The target was a MarR family winged helix-turn-helix transcriptional regulator from Enterococcus durans: MTIKILKTCYHLKEKNGTVKISDIAKAIKGTLPSVTKNIATLEELGYMKKQTNKKDRRIINVDLTDKGLALYRKDVSGFHEQNAEILQEISIEDMDTTIRTIKRIYELMSDSMGYQKGKMECIEH

The starting design was a 72-residue minibinder: QMPDLEDVLAELPPDLAREVRRMHAGFHAYAKEQARRAGIAGSPEEERLVAAYTLLAALAGFLLLMRRYLRQ

In silico complex, binder last:
């Protein structure tokens, strides 16, 4: 629950600029009372902070503290490390070769479009 | 579960994210031109073609991200 709320808050903030408790509850398919209680705990632990909306005091905005953001980023790093462990049989050399091939495909296709446009311009002369 | 391209880009350094976006735009443009030449512009077939070509950029982005966690 804790990391799920932090992740959801982070992504909603990036998308919308502000985040309400009800937005988080909807996104994680949790009940508003349960999510409200967990956010209060996260605020007590220093991971989140609440702000009352100045225009409507019934609306509680939430955000991550620096400590909360650090915890979120540690969890994201752990997720990617776990994925990399799963993929460890794929060598860095093979990954680099695949990336290089994709870049070369992009360059060849892009060059083809430029060459085709150049021919069209010459013909129009 | 493959995250969408924007989720991958959010985790990459800005320079790498820009490179992946550039490739995505290039593959997208190429696919649209091929669809136009094939007479399927604006069709579901075009959407599938665009998805197939732009998947290459998403794969490159994913591998760039995984490589960062394998660097020792």
């Amino acid at each position: 629950m804790t990391i799920k709320i932090l992740k959801t808050c982070y992504h909603l903030k990036e998308k919308n600029g502000t985040v309400k408790i009800s937005d988080i509850a909807k996104a994680i398919k949790g009940t508003l009372p349960s999510v409200t209680k967990n956010i209060a705990t996260l605020e007590e632990l220093g991971y989140m902070k609440k702000q009352t909306n100045k225009k409507d005091r019934r609306i509680i905005n939430v955000d991550l503290t620096d400590k909360g953001l650090a915890l979120y980023r540690k969890d994201v790093s752990g997720f990617h490390e776990q994925n990399a462990e799963i993929l460890q049989e794929i060598s860095i050399e093979d990954m680099d070769t695949t990336i290089r091939t994709i870049k070369r495909i992009y360059e060849l296709m892009s060059d083809s479009m430029g060459y085709q446009k150049g021919k069209m311009e010459c013909i129009e002369h | 579960q493959m995250p969408d391209l924007e989720d991958v880009l959010a985790e990459l350094p800005p320079d790498l994210a820009r490179e992946v976006r550039r490739m995505h735009a290039g593959f997208h443009a190429y696919a649209k031109e091929q669809a136009r030449r094939a007479g399927i512009a604006g069709s579901p077939e075009e959407e599938r073609l665009v998805a197939a070509y732009t998947l290459l950029a998403a794969l490159a982005g994913f591998l760039l991200l995984m490589r960062r966690y394998l660097r020792q």

The site was a mostly helical surface. Helix 2 of the binder lay against target I102, K103, Y106, M109 and M113, while helix 3 covered target H80, L87, I92, M95 and I99. This largely hydrophobic interface also held salt bridges from binder E19 to target K103 and from binder R67 to target D96. All structures and binding effects described here were computed, and none was measured.

The first mutant carried A10L in binder helix 1 and was predicted to bind about as well as the starting design. The alanine had no consistent partner, whereas the leucine reached target H11. Elsewhere, binder E11 gained a hydrogen bond to target Y72, and binder Y69 lost its contact with target E81. These changes may have offset one another, and the starting design remained the parent sequence, the one on which the next mutant was built.

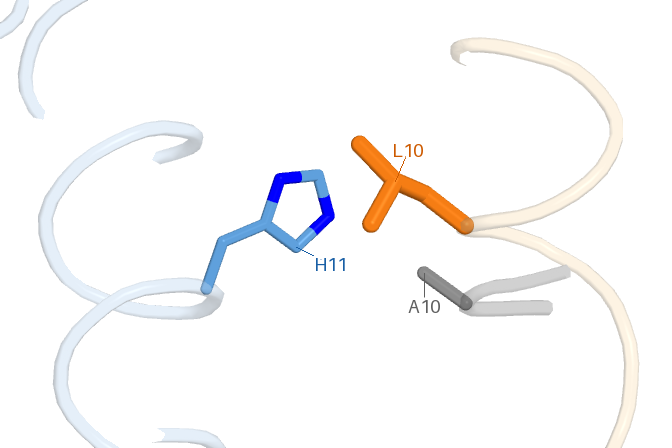
A10L beside target H11, with the old side chain in gray, the new one in orange and the target residue in blue. In every panel, a dashed line is a polar contact in that particular model; only those that persist from model to model count as bonds in the text.

L59V, in binder helix 3, left the expected affinity essentially unchanged. Leucine and valine both rested against target I102, which suggests that the shorter, branched side chain was enough to maintain this hydrophobic contact. The parent sequence kept its leucine.

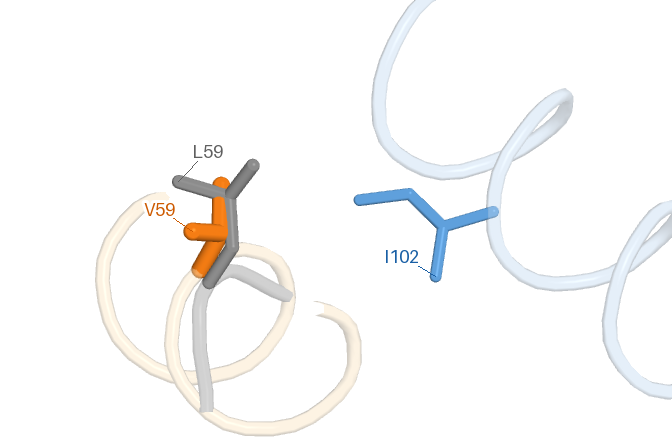
L59V and target I102.

The helix 1 substitution E11L was predicted to impair binding and was dropped. The glutamate had only grazed target V76 and H80, and the leucine grazed H80 alone, while binder M23 lost contact with target K103. Leucine may have removed a useful polar group without finding a hydrophobic surface in return, though such faint contacts leave the cause uncertain.

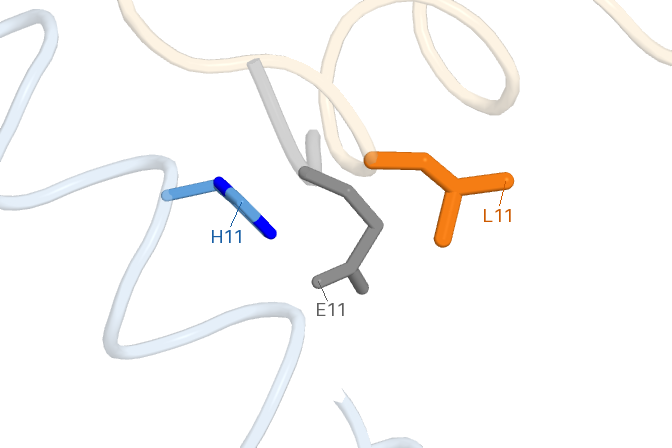
E11L and target H11, with the earlier binder superimposed on the new pose.

L70R, near the end of binder helix 3, was expected to enhance affinity. The leucine had sat against target A84, I92 and M95. The arginine kept the contact with I92, lay along target Q88 and formed hydrogen bonds to the backbone of target Q88 and I90. Loops often leave carbonyl oxygens exposed, and a long side chain ending in hydrogen-bond donors probably suited this one for that reason. The mutant became the parent sequence.

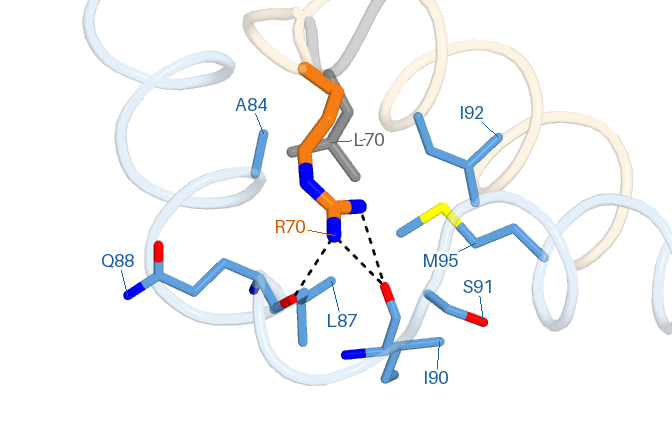
L70R among target A84, L87, Q88, I90, S91, I92 and M95.

A10L was tried again, now alongside R70, and the mutant was superior by the score. Where the alanine had made no lasting contact, the leucine settled among target Y10, Y72, R73 and V76. Nearby, binder E6 came against target H11, and binder D7 formed a salt bridge with target K7 and a hydrogen bond to target Y72, although binder Y69 lost its packing against target S77.

Earlier, the same leucine had reached only target H11. The gain probably came from its new seat among aromatic and aliphatic groups, together with the closer engagement of helix 1. The contacts did not show how the distant R70 made that difference. A10L joined L70R in the parent sequence.

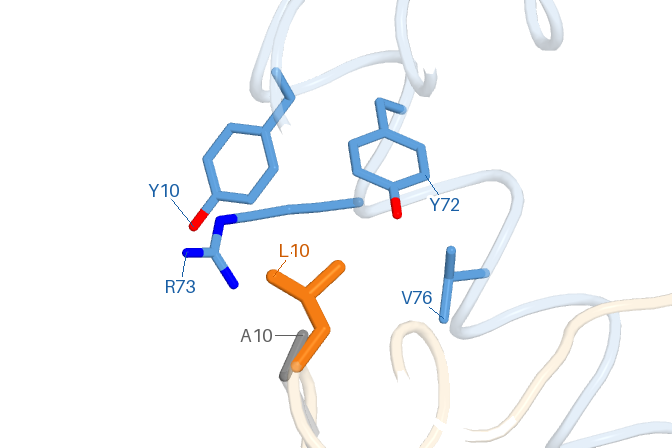
A10L with target Y10, Y72, R73 and V76, the earlier binder overlaid on the new pose.

In binder helix 3, L65H was predicted to impair binding severely. The leucine had leaned on target H80, and the histidine touched both H80 and target F79, but the binder shifted on the target. Binder D7 exchanged target K7 and Y72 for a salt bridge with target K4, binder E6 left target H11, and binder L10 picked up target K4 and K7. A polar ring may have fitted poorly in the space that leucine filled, and it was not adopted.

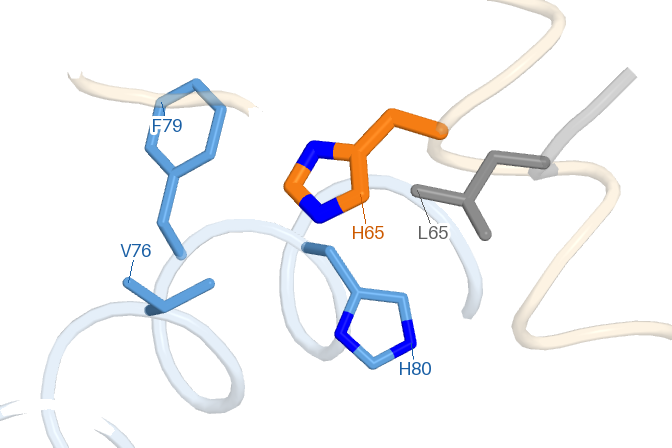
L65H near target V76, F79 and H80.

The Q1S mutant, altered at the binder's N-terminus, was inferior by the score and was set aside. Neither residue held a stable contact with the target, so there was no direct explanation. Helix 1 did rearrange its contacts: binder D7 and L10 both gained target H11 and lost target V76, and L10 also lost target R73. The cost may have come from this partial unseating of the leucine.

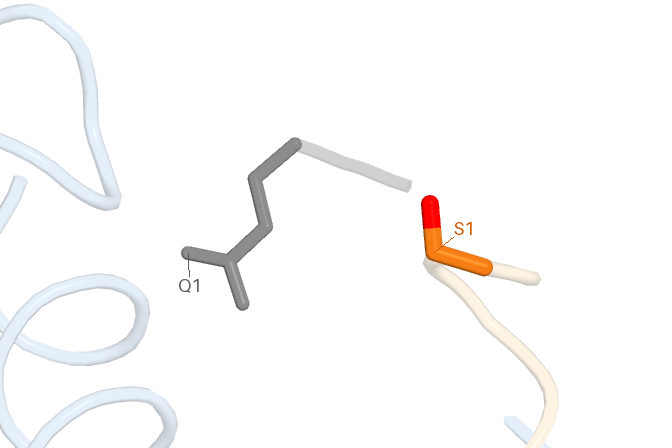
Q1S with the earlier binder laid over the new pose and no target residue near enough to draw.

R22N in binder helix 2 made no appreciable difference to predicted binding. Arginine and asparagine each only brushed target Y106, so the length and charge of this side chain appeared to matter little. R22 stayed in the parent sequence.

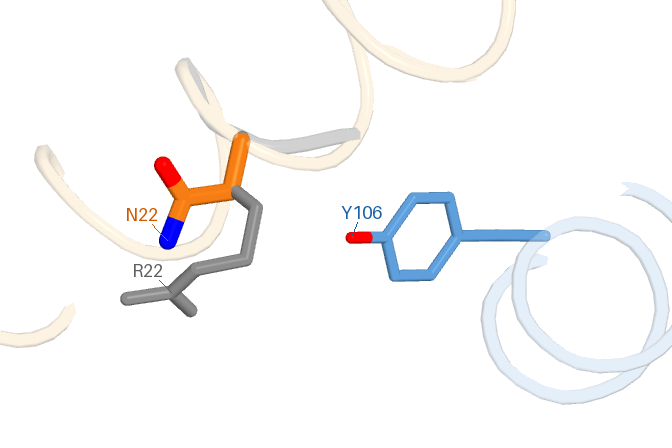
R22N next to target Y106.

At the neighboring position, M23E was expected to reduce affinity sharply. The methionine had lain against target K103 and Y106, whereas the glutamate kept only K103 and formed no salt bridge with it. The pose moved as well: binder D7 left target K7 and Y72 for target K4, binder E11 paired with K7 instead, and binder E6 lost target H11. The tyrosine ring and the hydrocarbon stem of the lysine probably offered a nonpolar surface that suited methionine much better than a carboxylate. The substitution was discarded.

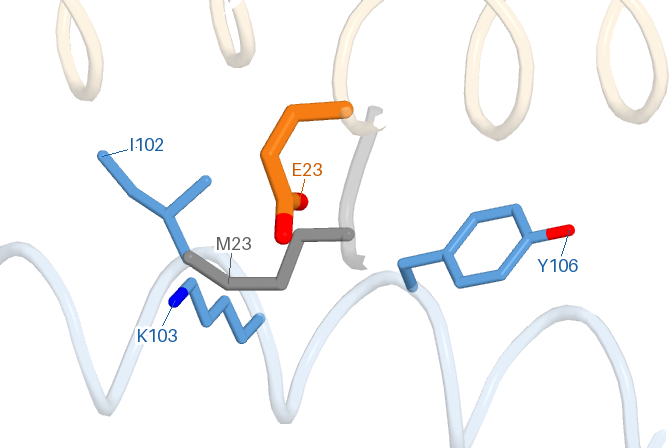
M23E with target I102, K103 and Y106.

The R70W mutant was far inferior by the score. In the parent sequence, the arginine donated hydrogen bonds to the backbone of target L87, Q88 and I90 and rested on target Q88, I92 and M95. Tryptophan touched all of these residues and target A84 too, but made none of the hydrogen bonds. Binder D7 also traded target Y72 and V76 for target H11. Since both leucine and tryptophan fared worse than arginine, backbone hydrogen bonding seemed more valuable here than hydrophobic coverage, and R70 was retained.

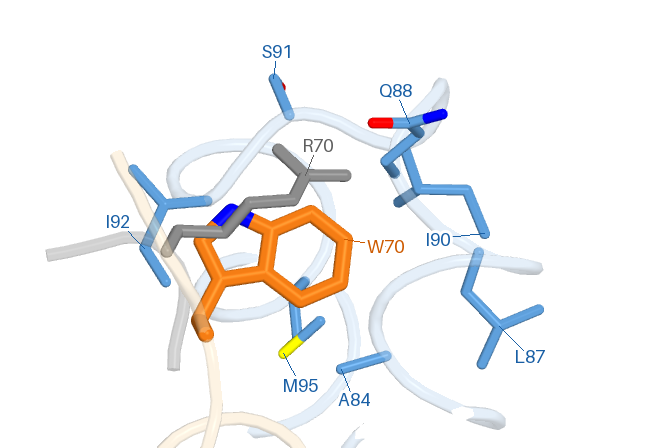
R70W surrounded by target A84, L87, Q88, I90, S91, I92 and M95.

Reversing a charge in binder helix 2 with R37E was predicted to be neutral for binding. The arginine's hydrogen bond to target Q116 disappeared, and the glutamate found no regular partner. That bond probably contributed little, as is common at the rim of an interface where water competes for polar groups. The parent sequence was unchanged.

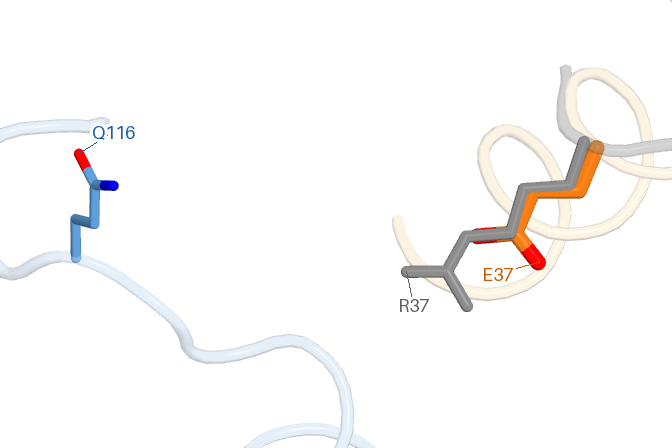
R37E and target Q116.

G26F, also in helix 2, came out level with the parent sequence by the score. The glycine had scarcely reached target Y106, while the phenylalanine spread over target Y106, M109, S110 and M113. At the same time, binder F27 lost target I102 and M109, and binder E33 lost target M113. The new ring apparently gained its contacts at the expense of its neighbors, and it was not carried forward.

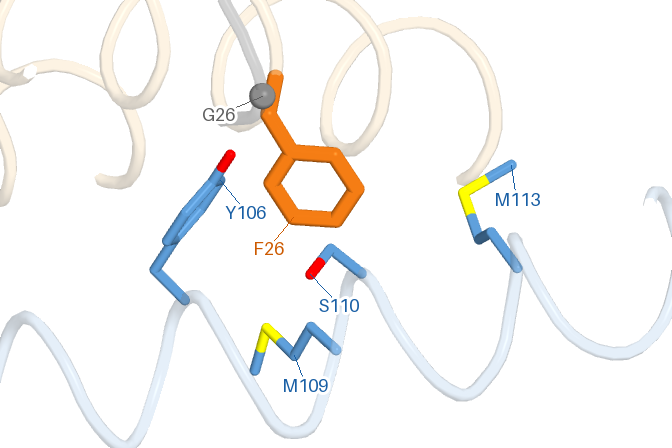
G26F against target Y106, M109, S110 and M113.

Expected affinity hardly moved with P3F, in the binder's N-terminal loop. The proline had been in marginal contact with target K7, and the phenylalanine made no persistent contact at all. With no surface to bury it against, the larger side chain presumably had little to offer, and proline was kept.

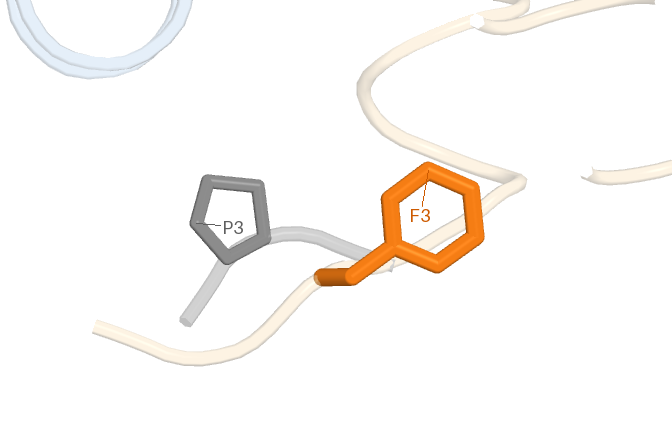
P3F with the earlier binder superimposed on the new pose and no target residue within drawing distance.

F62Y in binder helix 3 was predicted neither to improve nor to impair binding. The phenylalanine had touched target N83 and L87, and the tyrosine stayed on L87 while forming a hydrogen bond to N83. That bond may only have repaid the cost of taking the hydroxyl out of water. The parent sequence retained F62.

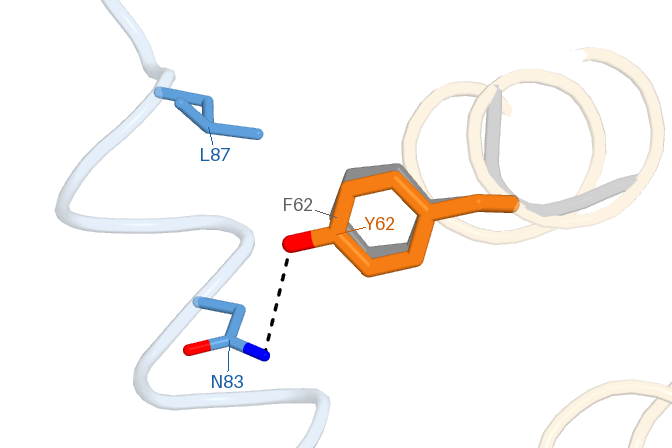
F62Y beside target N83 and L87.

The helix 1 mutant E6A scored much like the parent sequence and did not replace it. Alanine contacted target H11 as the glutamate had, suggesting that this contact did not depend on the carboxylate.

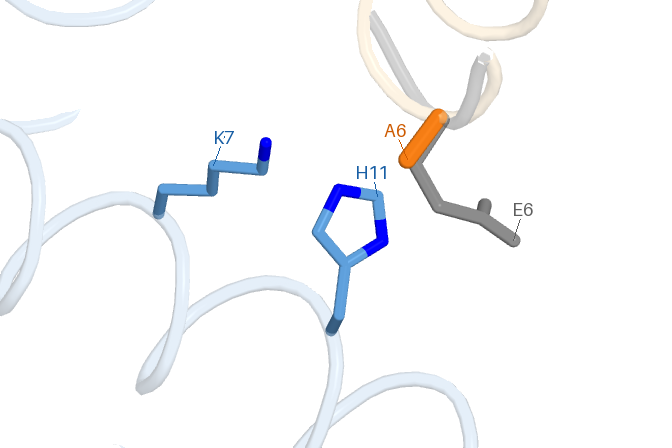
E6A with target K7 and H11.

G26Y was expected to reduce affinity greatly and was rejected. The tyrosine pressed against target Y106, which the glycine had only skimmed, but it lacked the wider contacts that phenylalanine had made. The binder changed pose, its D7 moving from target K7 and Y72 to target K4, its E6 leaving target H11, and its L10 gaining K4 and H11. Because phenylalanine was tolerated, bulk alone was an unlikely cause; the added hydroxyl may have found no room or partner in the original pose.

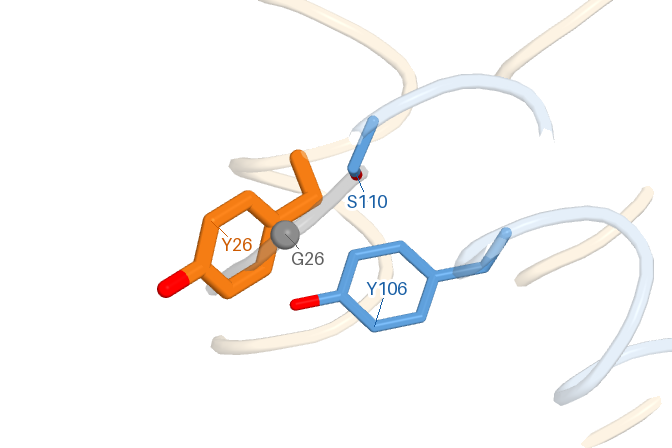
G26Y near target Y106 and S110.

The best design overall carried A10L and L70R, was far superior to the start by the score, and had a confidently predicted interface: QMPDLEDVLLELPPDLAREVRRMHAGFHAYAKEQARRAGIAGSPEEERLVAAYTLLAALAGFLLLMRRYRRQ

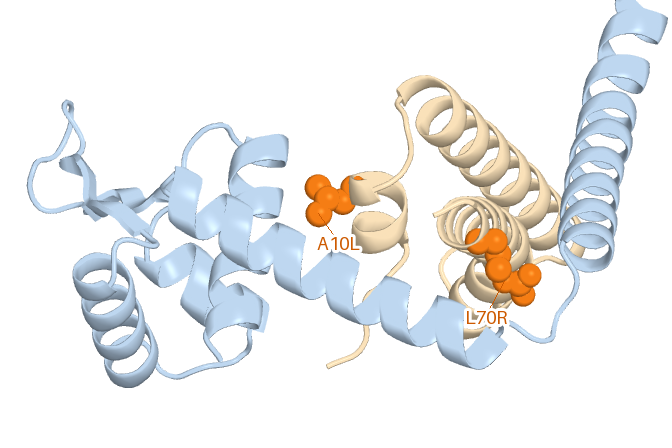
The whole final complex, with the target in pale blue, the binder in pale orange and the side chains introduced by A10L and L70R as orange spheres.

The predictions favored a binder with a hydrophobic center and an anchor on either part of the adjoining surface. Binder M23, F27 and Y30 covered the target helix from I102 to M113, while binder L59, F62, L63, L65 and M66 met target residues between H80 and I102. One anchor was arginine at binder position 70, donating hydrogen bonds to the backbone of target L87, Q88 and I90. The other, which helped once that arginine was present, was leucine at binder position 10, seated among target Y10, Y72, R73 and V76, with binder D7 bonded to target K7 and Y72 beside it.

They also favored keeping nonpolar side chains at binder positions 23 and 65, glutamine at 1, and glutamate at 11, which hydrogen-bonded to target H80 in the final model. The substitutions tried at binder positions 3, 6, 22, 37, 59 and 62 were tolerated without gain, as was phenylalanine at 26. The ones most clearly to avoid were M23E, G26Y, L65H and R70W, each of which also disturbed the contacts of helix 1. Touching more of the target was not enough to improve predicted binding when it cost backbone hydrogen bonds, displaced neighboring side chains or shifted the pose.